Minibinder swaps against a TonB C-terminal domain-containing protein

An isoleucine on one strand of the target, a TonB C-terminal domain-containing protein from unclassified Gammaproteobacteria, lay under both contacting helices of a 93-residue minibinder. All structures and binding effects described here were computational predictions, not measurements.

Target sequence: MTQIMKPTYPRTNYQGYAVVKFDINKSGKVKNVKTISSRCAVDRDENKKIILKNCPYFKAASVAAAKYIRFKPPIDDNGNSCEIMNKTHRYKYSFYKIDGDDFVLRQDLKNRYLYRGPDLASDSFISNKYEANQGMPLDKPRD

Starting binder, the initial lead: SKIDLLAEASDYSDFVYVYIKLGPDKNRDKIFDAIIKFADIVLKVIDEKESEKLKSKIKELKKVKNSSSDEFYKILMEVDDFLGKLIDEIIDQ

That isoleucine was target I36. Binder helix 1 ran past it, from target N86 and K21 toward K59 and the P56–Y57 loop. Helix 4 lay along target K53, N54, R39 and V19.

Trial 1. After Y17F and K85D, the binder showed a predicted gain in affinity and became the current lead. In helix 1, F17 gave up the tyrosine's hydrogen bond to target Y57, still packed on P56 and Y57, and added C55. In helix 4, K85 had only grazed target R39, a like charge, whereas D85 formed a salt bridge with it. Either swap could have supplied the gain.

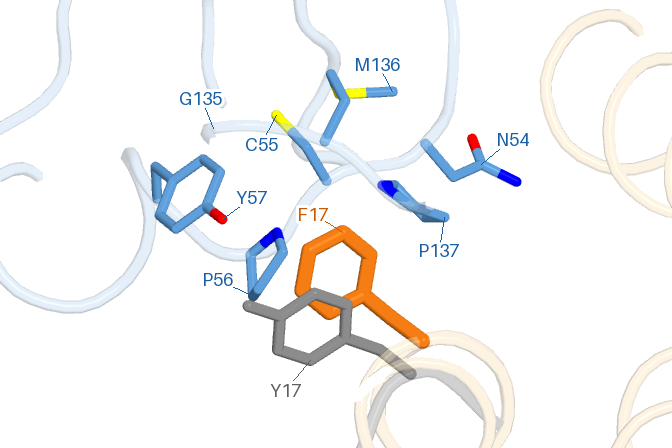
Y17F beside target C55, P56 and Y57, with the old side chain gray, the new one orange and target residues blue. The close-ups each come from a single predicted structure, whose polar contacts are dashed; some don't hold up in repeat predictions, and the text doesn't count them.

Trial 2. K55N came out as probably indistinguishable from the current lead in predicted affinity, and was not kept. Neither residue at this helix 3 position touched the target steadily. The pose shifted and binder D92 lost its salt bridge with target R90, at no evident cost.

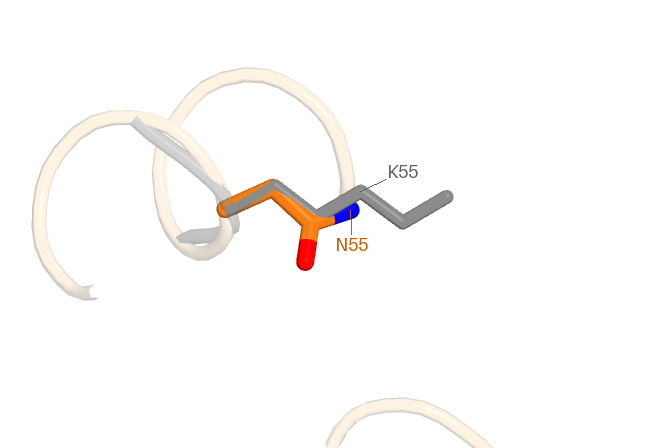
K55N, with no target residue close enough to draw.

Trial 3. When the binder carried D81E and G84L, its predicted affinity fell steeply. E81 packed on target K53 without the aspartate's salt bridge. L84 pressed on target R39 and N54, which the glycine had only brushed. The pose shifted and binder I3 and L6 left target I36, suggesting that added bulk on helix 4 had displaced the binder.

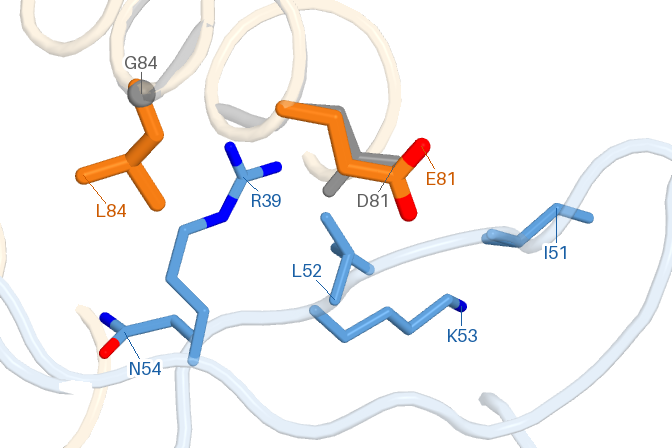
D81E and G84L near target R39, K53 and N54.

Trial 4. After D81N and G84E, the binder showed a large predicted loss in affinity. No reliable pose emerged, so the new contacts were unknown. The swaps removed the charge that had paired with target K53 and again put a side chain where the glycine had none.

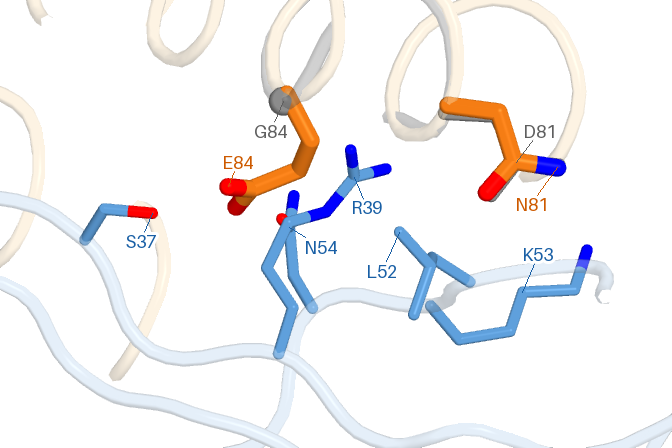
D81N and G84E, laid onto the earlier pose, near target R39, K53 and N54.

Trial 5. D14Q with D81Y was predicted to bind about as tightly as the current lead, which stayed. Q14 traded a salt bridge with target K59 for a hydrogen bond and packed on P56. Y81 packed on target K53 in place of a salt bridge, and the pose shifted. Neutral side chains that still reached these lysines seemed sufficient.

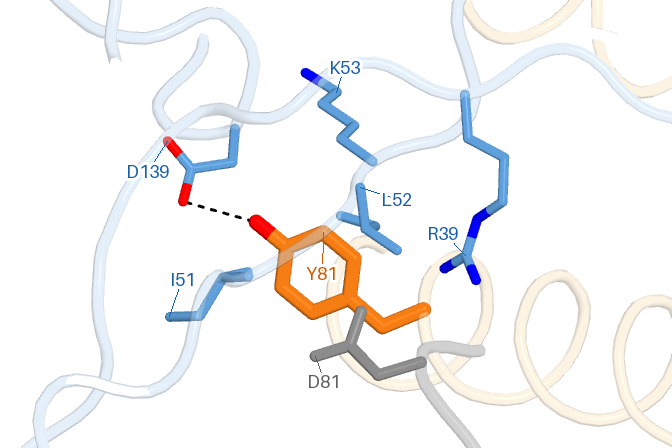
D81Y near target L52 and K53.

Trial 6. When the binder carried L6I and I87T, its predicted affinity held steady, and neither was kept. I6 packed on target I36 as the leucine had, preserving a nonpolar contact. T87 lost the isoleucine's marginal contact with target I36 and S37, which had apparently contributed little.

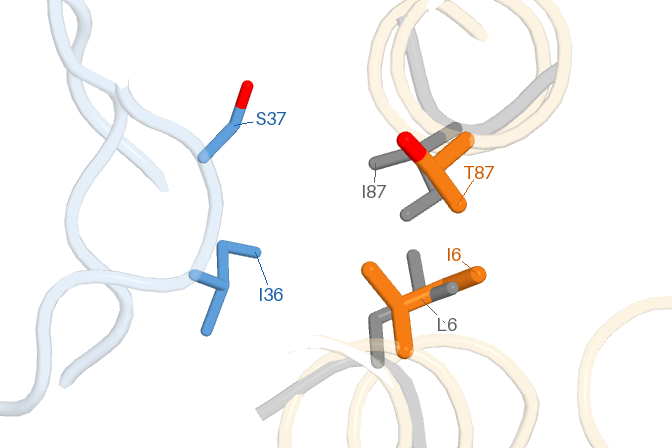
L6I and I87T beside target I36 and S37.

Trial 7. After D4N, the binder showed predicted parity with the current lead, which stayed. The salt bridge from this helix 1 position to target K21 became a hydrogen bond. An amide of similar size could apparently stand in for the acid.

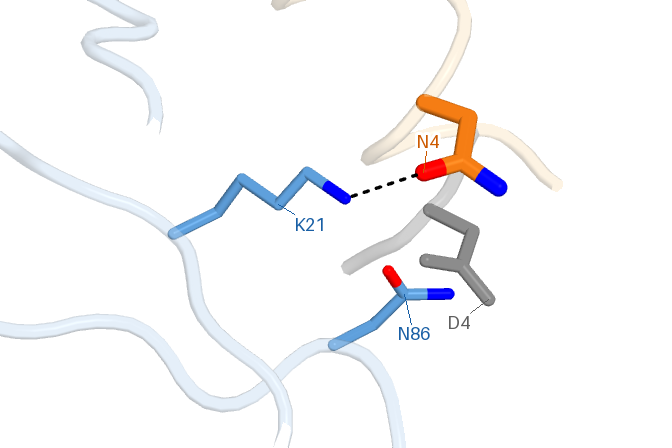
D4N near target K21 and N86.

Trial 8. G84Y was predicted to bind far more loosely than the current lead. Where glycine had left room, the ring packed on target S37, R39 and N54. The pose shifted, binder I3 and L6 left target I36, and binder S10 lost its backbone hydrogen bond with target K59. This lone swap implied that crowding at 84 could also explain trials 3 and 4.

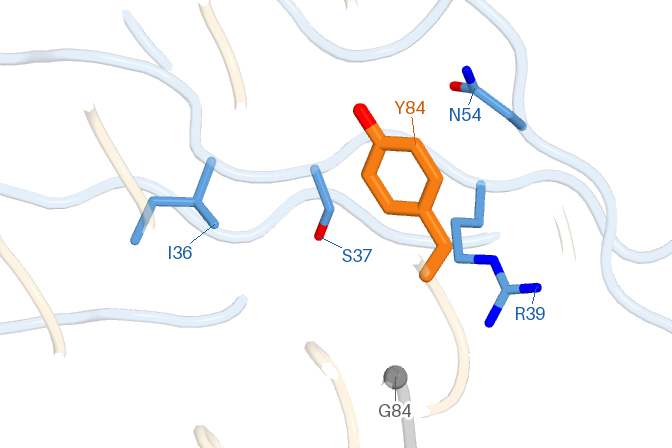
G84Y among target S37, R39 and N54.

Trial 9. When the binder carried D11Y and D14E, its predicted affinity stayed about level, and both were dropped. D11 had only skimmed target K59, and Y11 found no steady partner. The longer E14 kept the salt bridge to K59 and added packing on target P56, so the charge pairing survived.

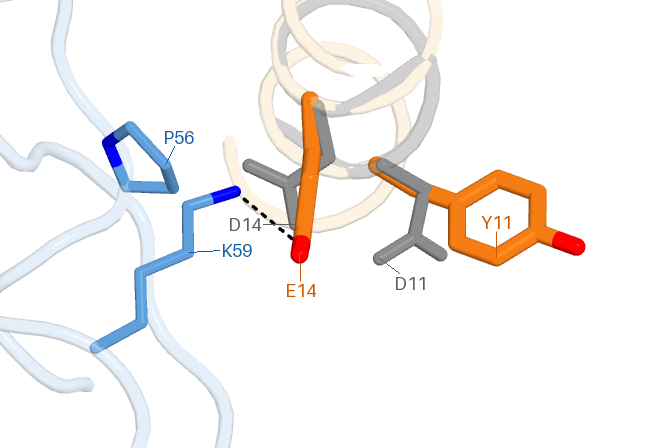
D11Y and D14E near target P56 and K59.

Trial 10. After D4N and A7K, the binder showed a large predicted loss in affinity. N4 again hydrogen-bonded to target K21, and K7 packed on target K34 as the alanine had. Since D4N alone had been neutral, the likely cause was the new positive charge beside the target's lysines, alone or combined with the loss of the acid.

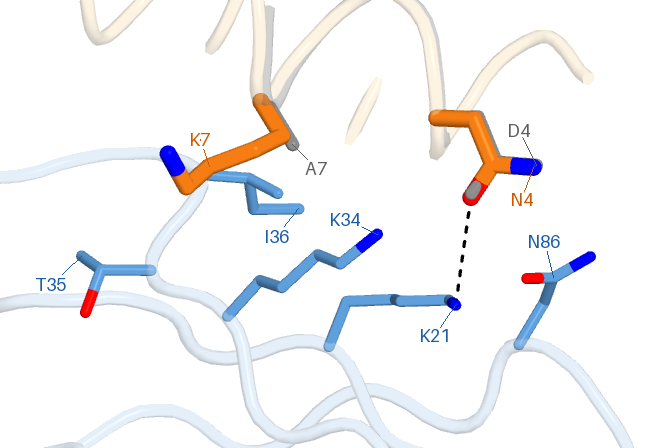
D4N and A7K near target K21 and K34.

Trial 11. A7I was probably level with the current lead in predicted affinity, and was not kept. I7 still packed on target K34, although several nearby contacts lapsed, including the salt bridge from binder D4 to target K21. Tolerance of this larger, neutral residue suggested that charge, more than size, had counted against lysine.

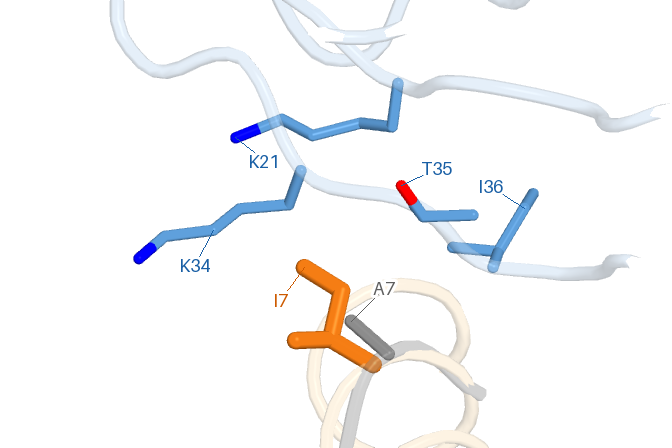
A7I near target K34 and I36.

Trial 12. When the binder carried D81G and D85S, its predicted affinity was about unchanged, and the current lead stayed. The salt bridges to target K53 and R39 both disappeared, and each small replacement only grazed R39. Neither bridge seemed essential, so trial 1 may have owed more to F17 or to removing the lysine.

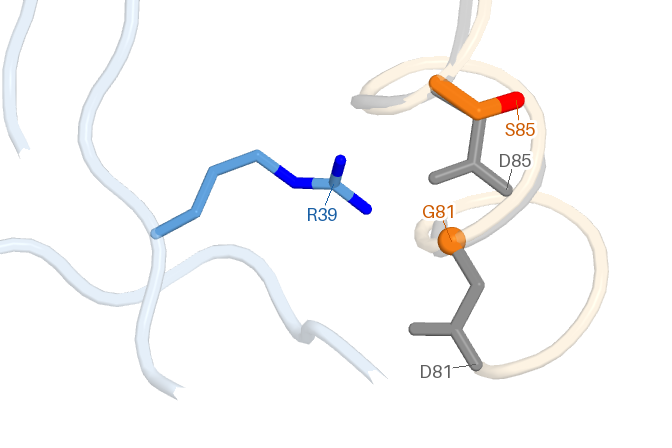
D81G and D85S near target R39.

Trial 13. After M77D, the binder showed a predicted gain in affinity and became the current lead. The methionine in helix 4 had scarcely reached target K53, whereas the aspartate formed a salt bridge with it. That pairing plausibly explained the gain, which came despite the loss of the bridge from binder D92 to target R90.

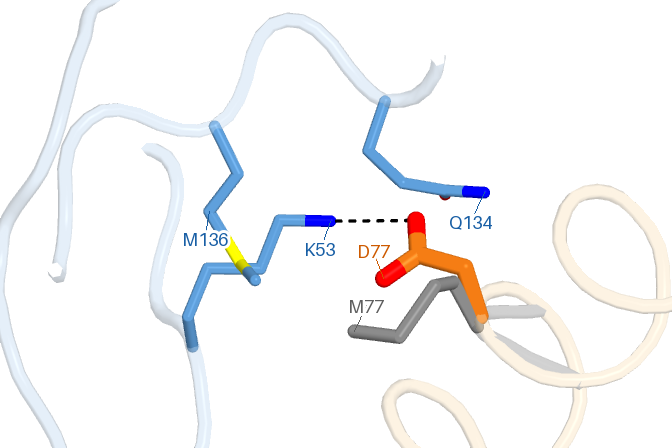
M77D near target K53, Q134 and M136.

Trial 14. D70N with D80T was predicted to bind more loosely than the current lead. Binder position 70 had no steady target contact either way. T80 kept the backbone hydrogen bond with target N54 but lost the aspartate's other hydrogen bond and its packing there, making it the likelier cause.

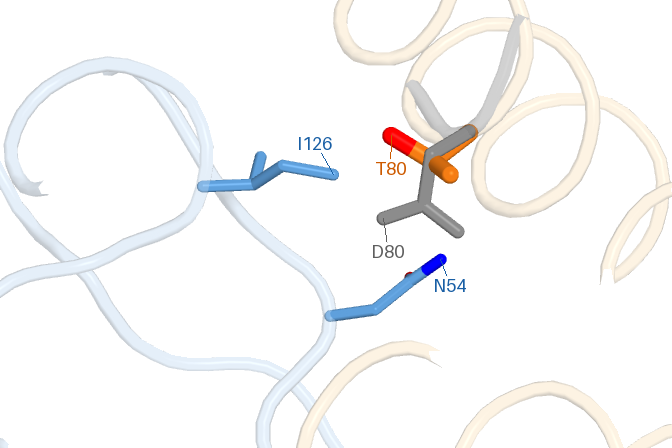
D80T near target N54 and I126.

Trial 15. When the binder carried D4V, its predicted affinity fell sharply. Valine lost the salt bridge to target K21 and made no steady contact, and the pose shifted. Asparagine had been tolerated earlier, so the position seemed to need polarity more than charge. Valine may also have suited the helix's first turn poorly.

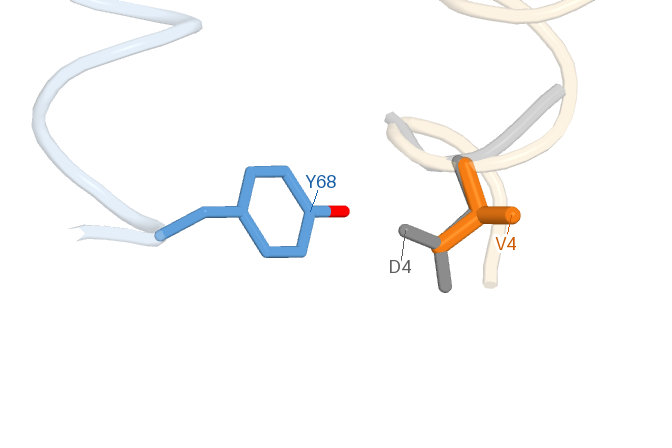
D4V, with target Y68 drawn.

Trial 16. After F17V, the binder showed a predicted loss in affinity. The ring had covered target C55, P56 and Y57, but valine reached only P56. Nonpolar character without that reach was apparently not enough.

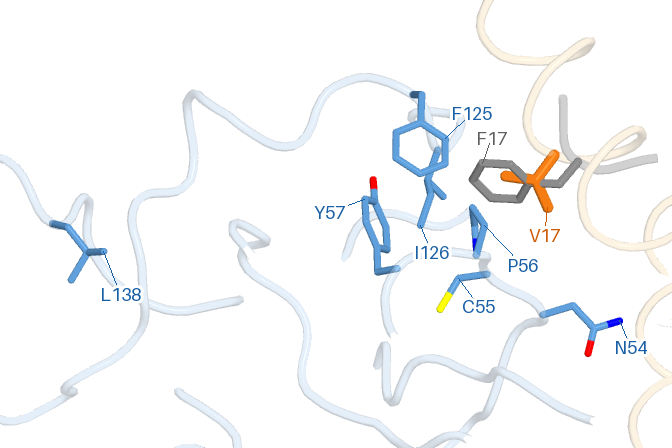
F17V beside target C55, P56 and Y57.

Trial 17. D14Y with K21E came out looser than the current lead in predicted affinity. Y14 packed on target P56 and K59 but made no salt bridge. The charge reversal at binder position 21 broke its bridge to target D123, another acid. Either lost pairing could have mattered.

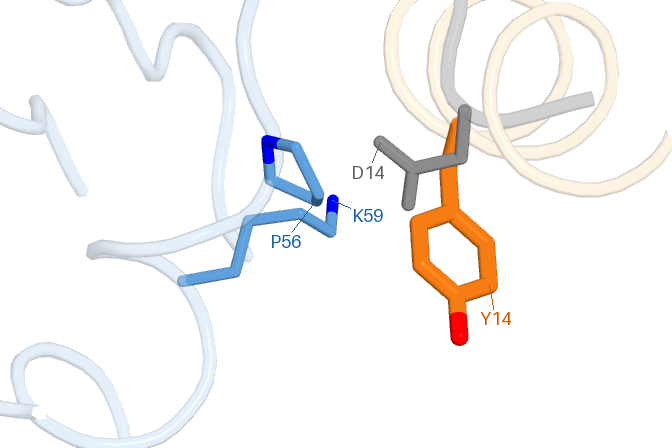
D14Y beside target P56 and K59.

Trial 18. When the binder carried S1A and F38V, its predicted affinity fell. Without the serine hydroxyl, A1 lost the hydrogen bond to target N86. In helix 2, V38 lost the phenylalanine's faint contact with target N54, and binder D80 stopped packing on that residue. The two effects could not be separated.

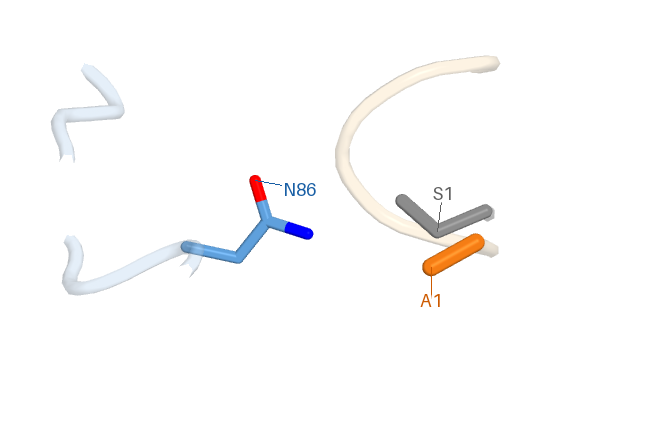
S1A near target N86.

Trial 19. After F17N and G84Y, the binder showed a large predicted loss in affinity. N17 abandoned target C55, P56 and Y57 and only brushed N54. Y84 again pressed on target S37, R39 and N54, shifting the pose as in trial 8, so the asparagine's share was unclear.

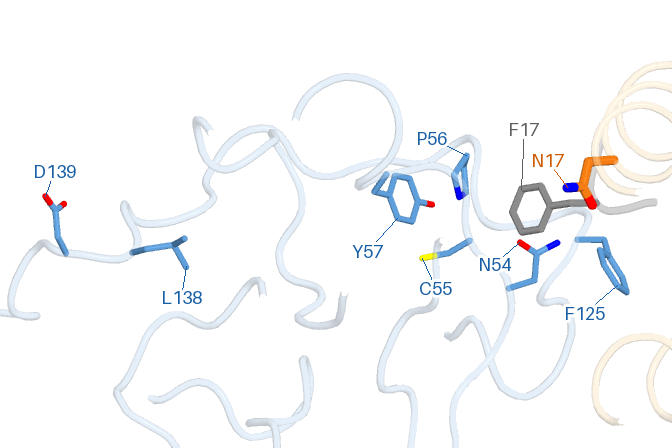
F17N near target N54, C55, P56 and Y57.

The best design came from trial 13 and carried Y17F, K85D and M77D. Its modelled interface was confident, and its predicted binding was far better than that of the start.

Final binder: SKIDLLAEASDYSDFVFVYIKLGPDKNRDKIFDAIIKFADIVLKVIDEKESEKLKSKIKELKKVKNSSSDEFYKILDEVDDFLGDLIDEIIDQ

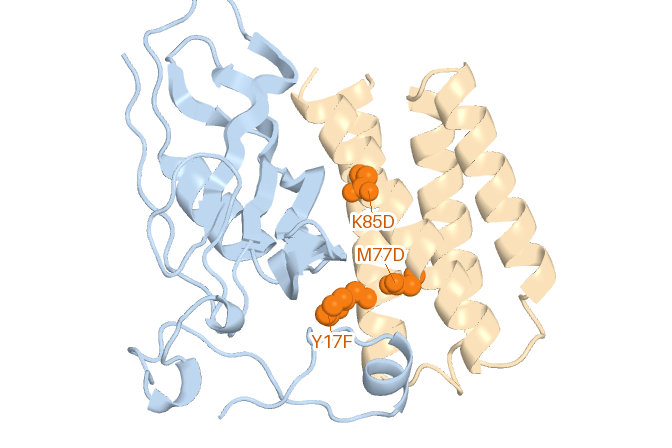
The final complex, with the target pale blue, the binder pale orange and the side chains changed from the start as orange spheres.

The predictions favored an acidic or polar binder face against this lysine- and arginine-rich site, anchored by nonpolar contacts. Binder F17 covered target C55–Y57, while I3, L6 and I91 packed around target I36. Aspartate at binder 77, facing target K53, gave the only gain from a single swap. Position 4 suited aspartate or asparagine against target K21, and D80 was best left against target N54. Binder D88 met target Y17, S37 and R39 but was never varied, while the acids at 14, 81 and 85 were replaceable in some pairings.

The predictions argued most firmly for keeping glycine at binder 84, close against target R39 and N54. They also disfavored valine at 4, a small side chain at 17 and, less directly, a positive charge at 7.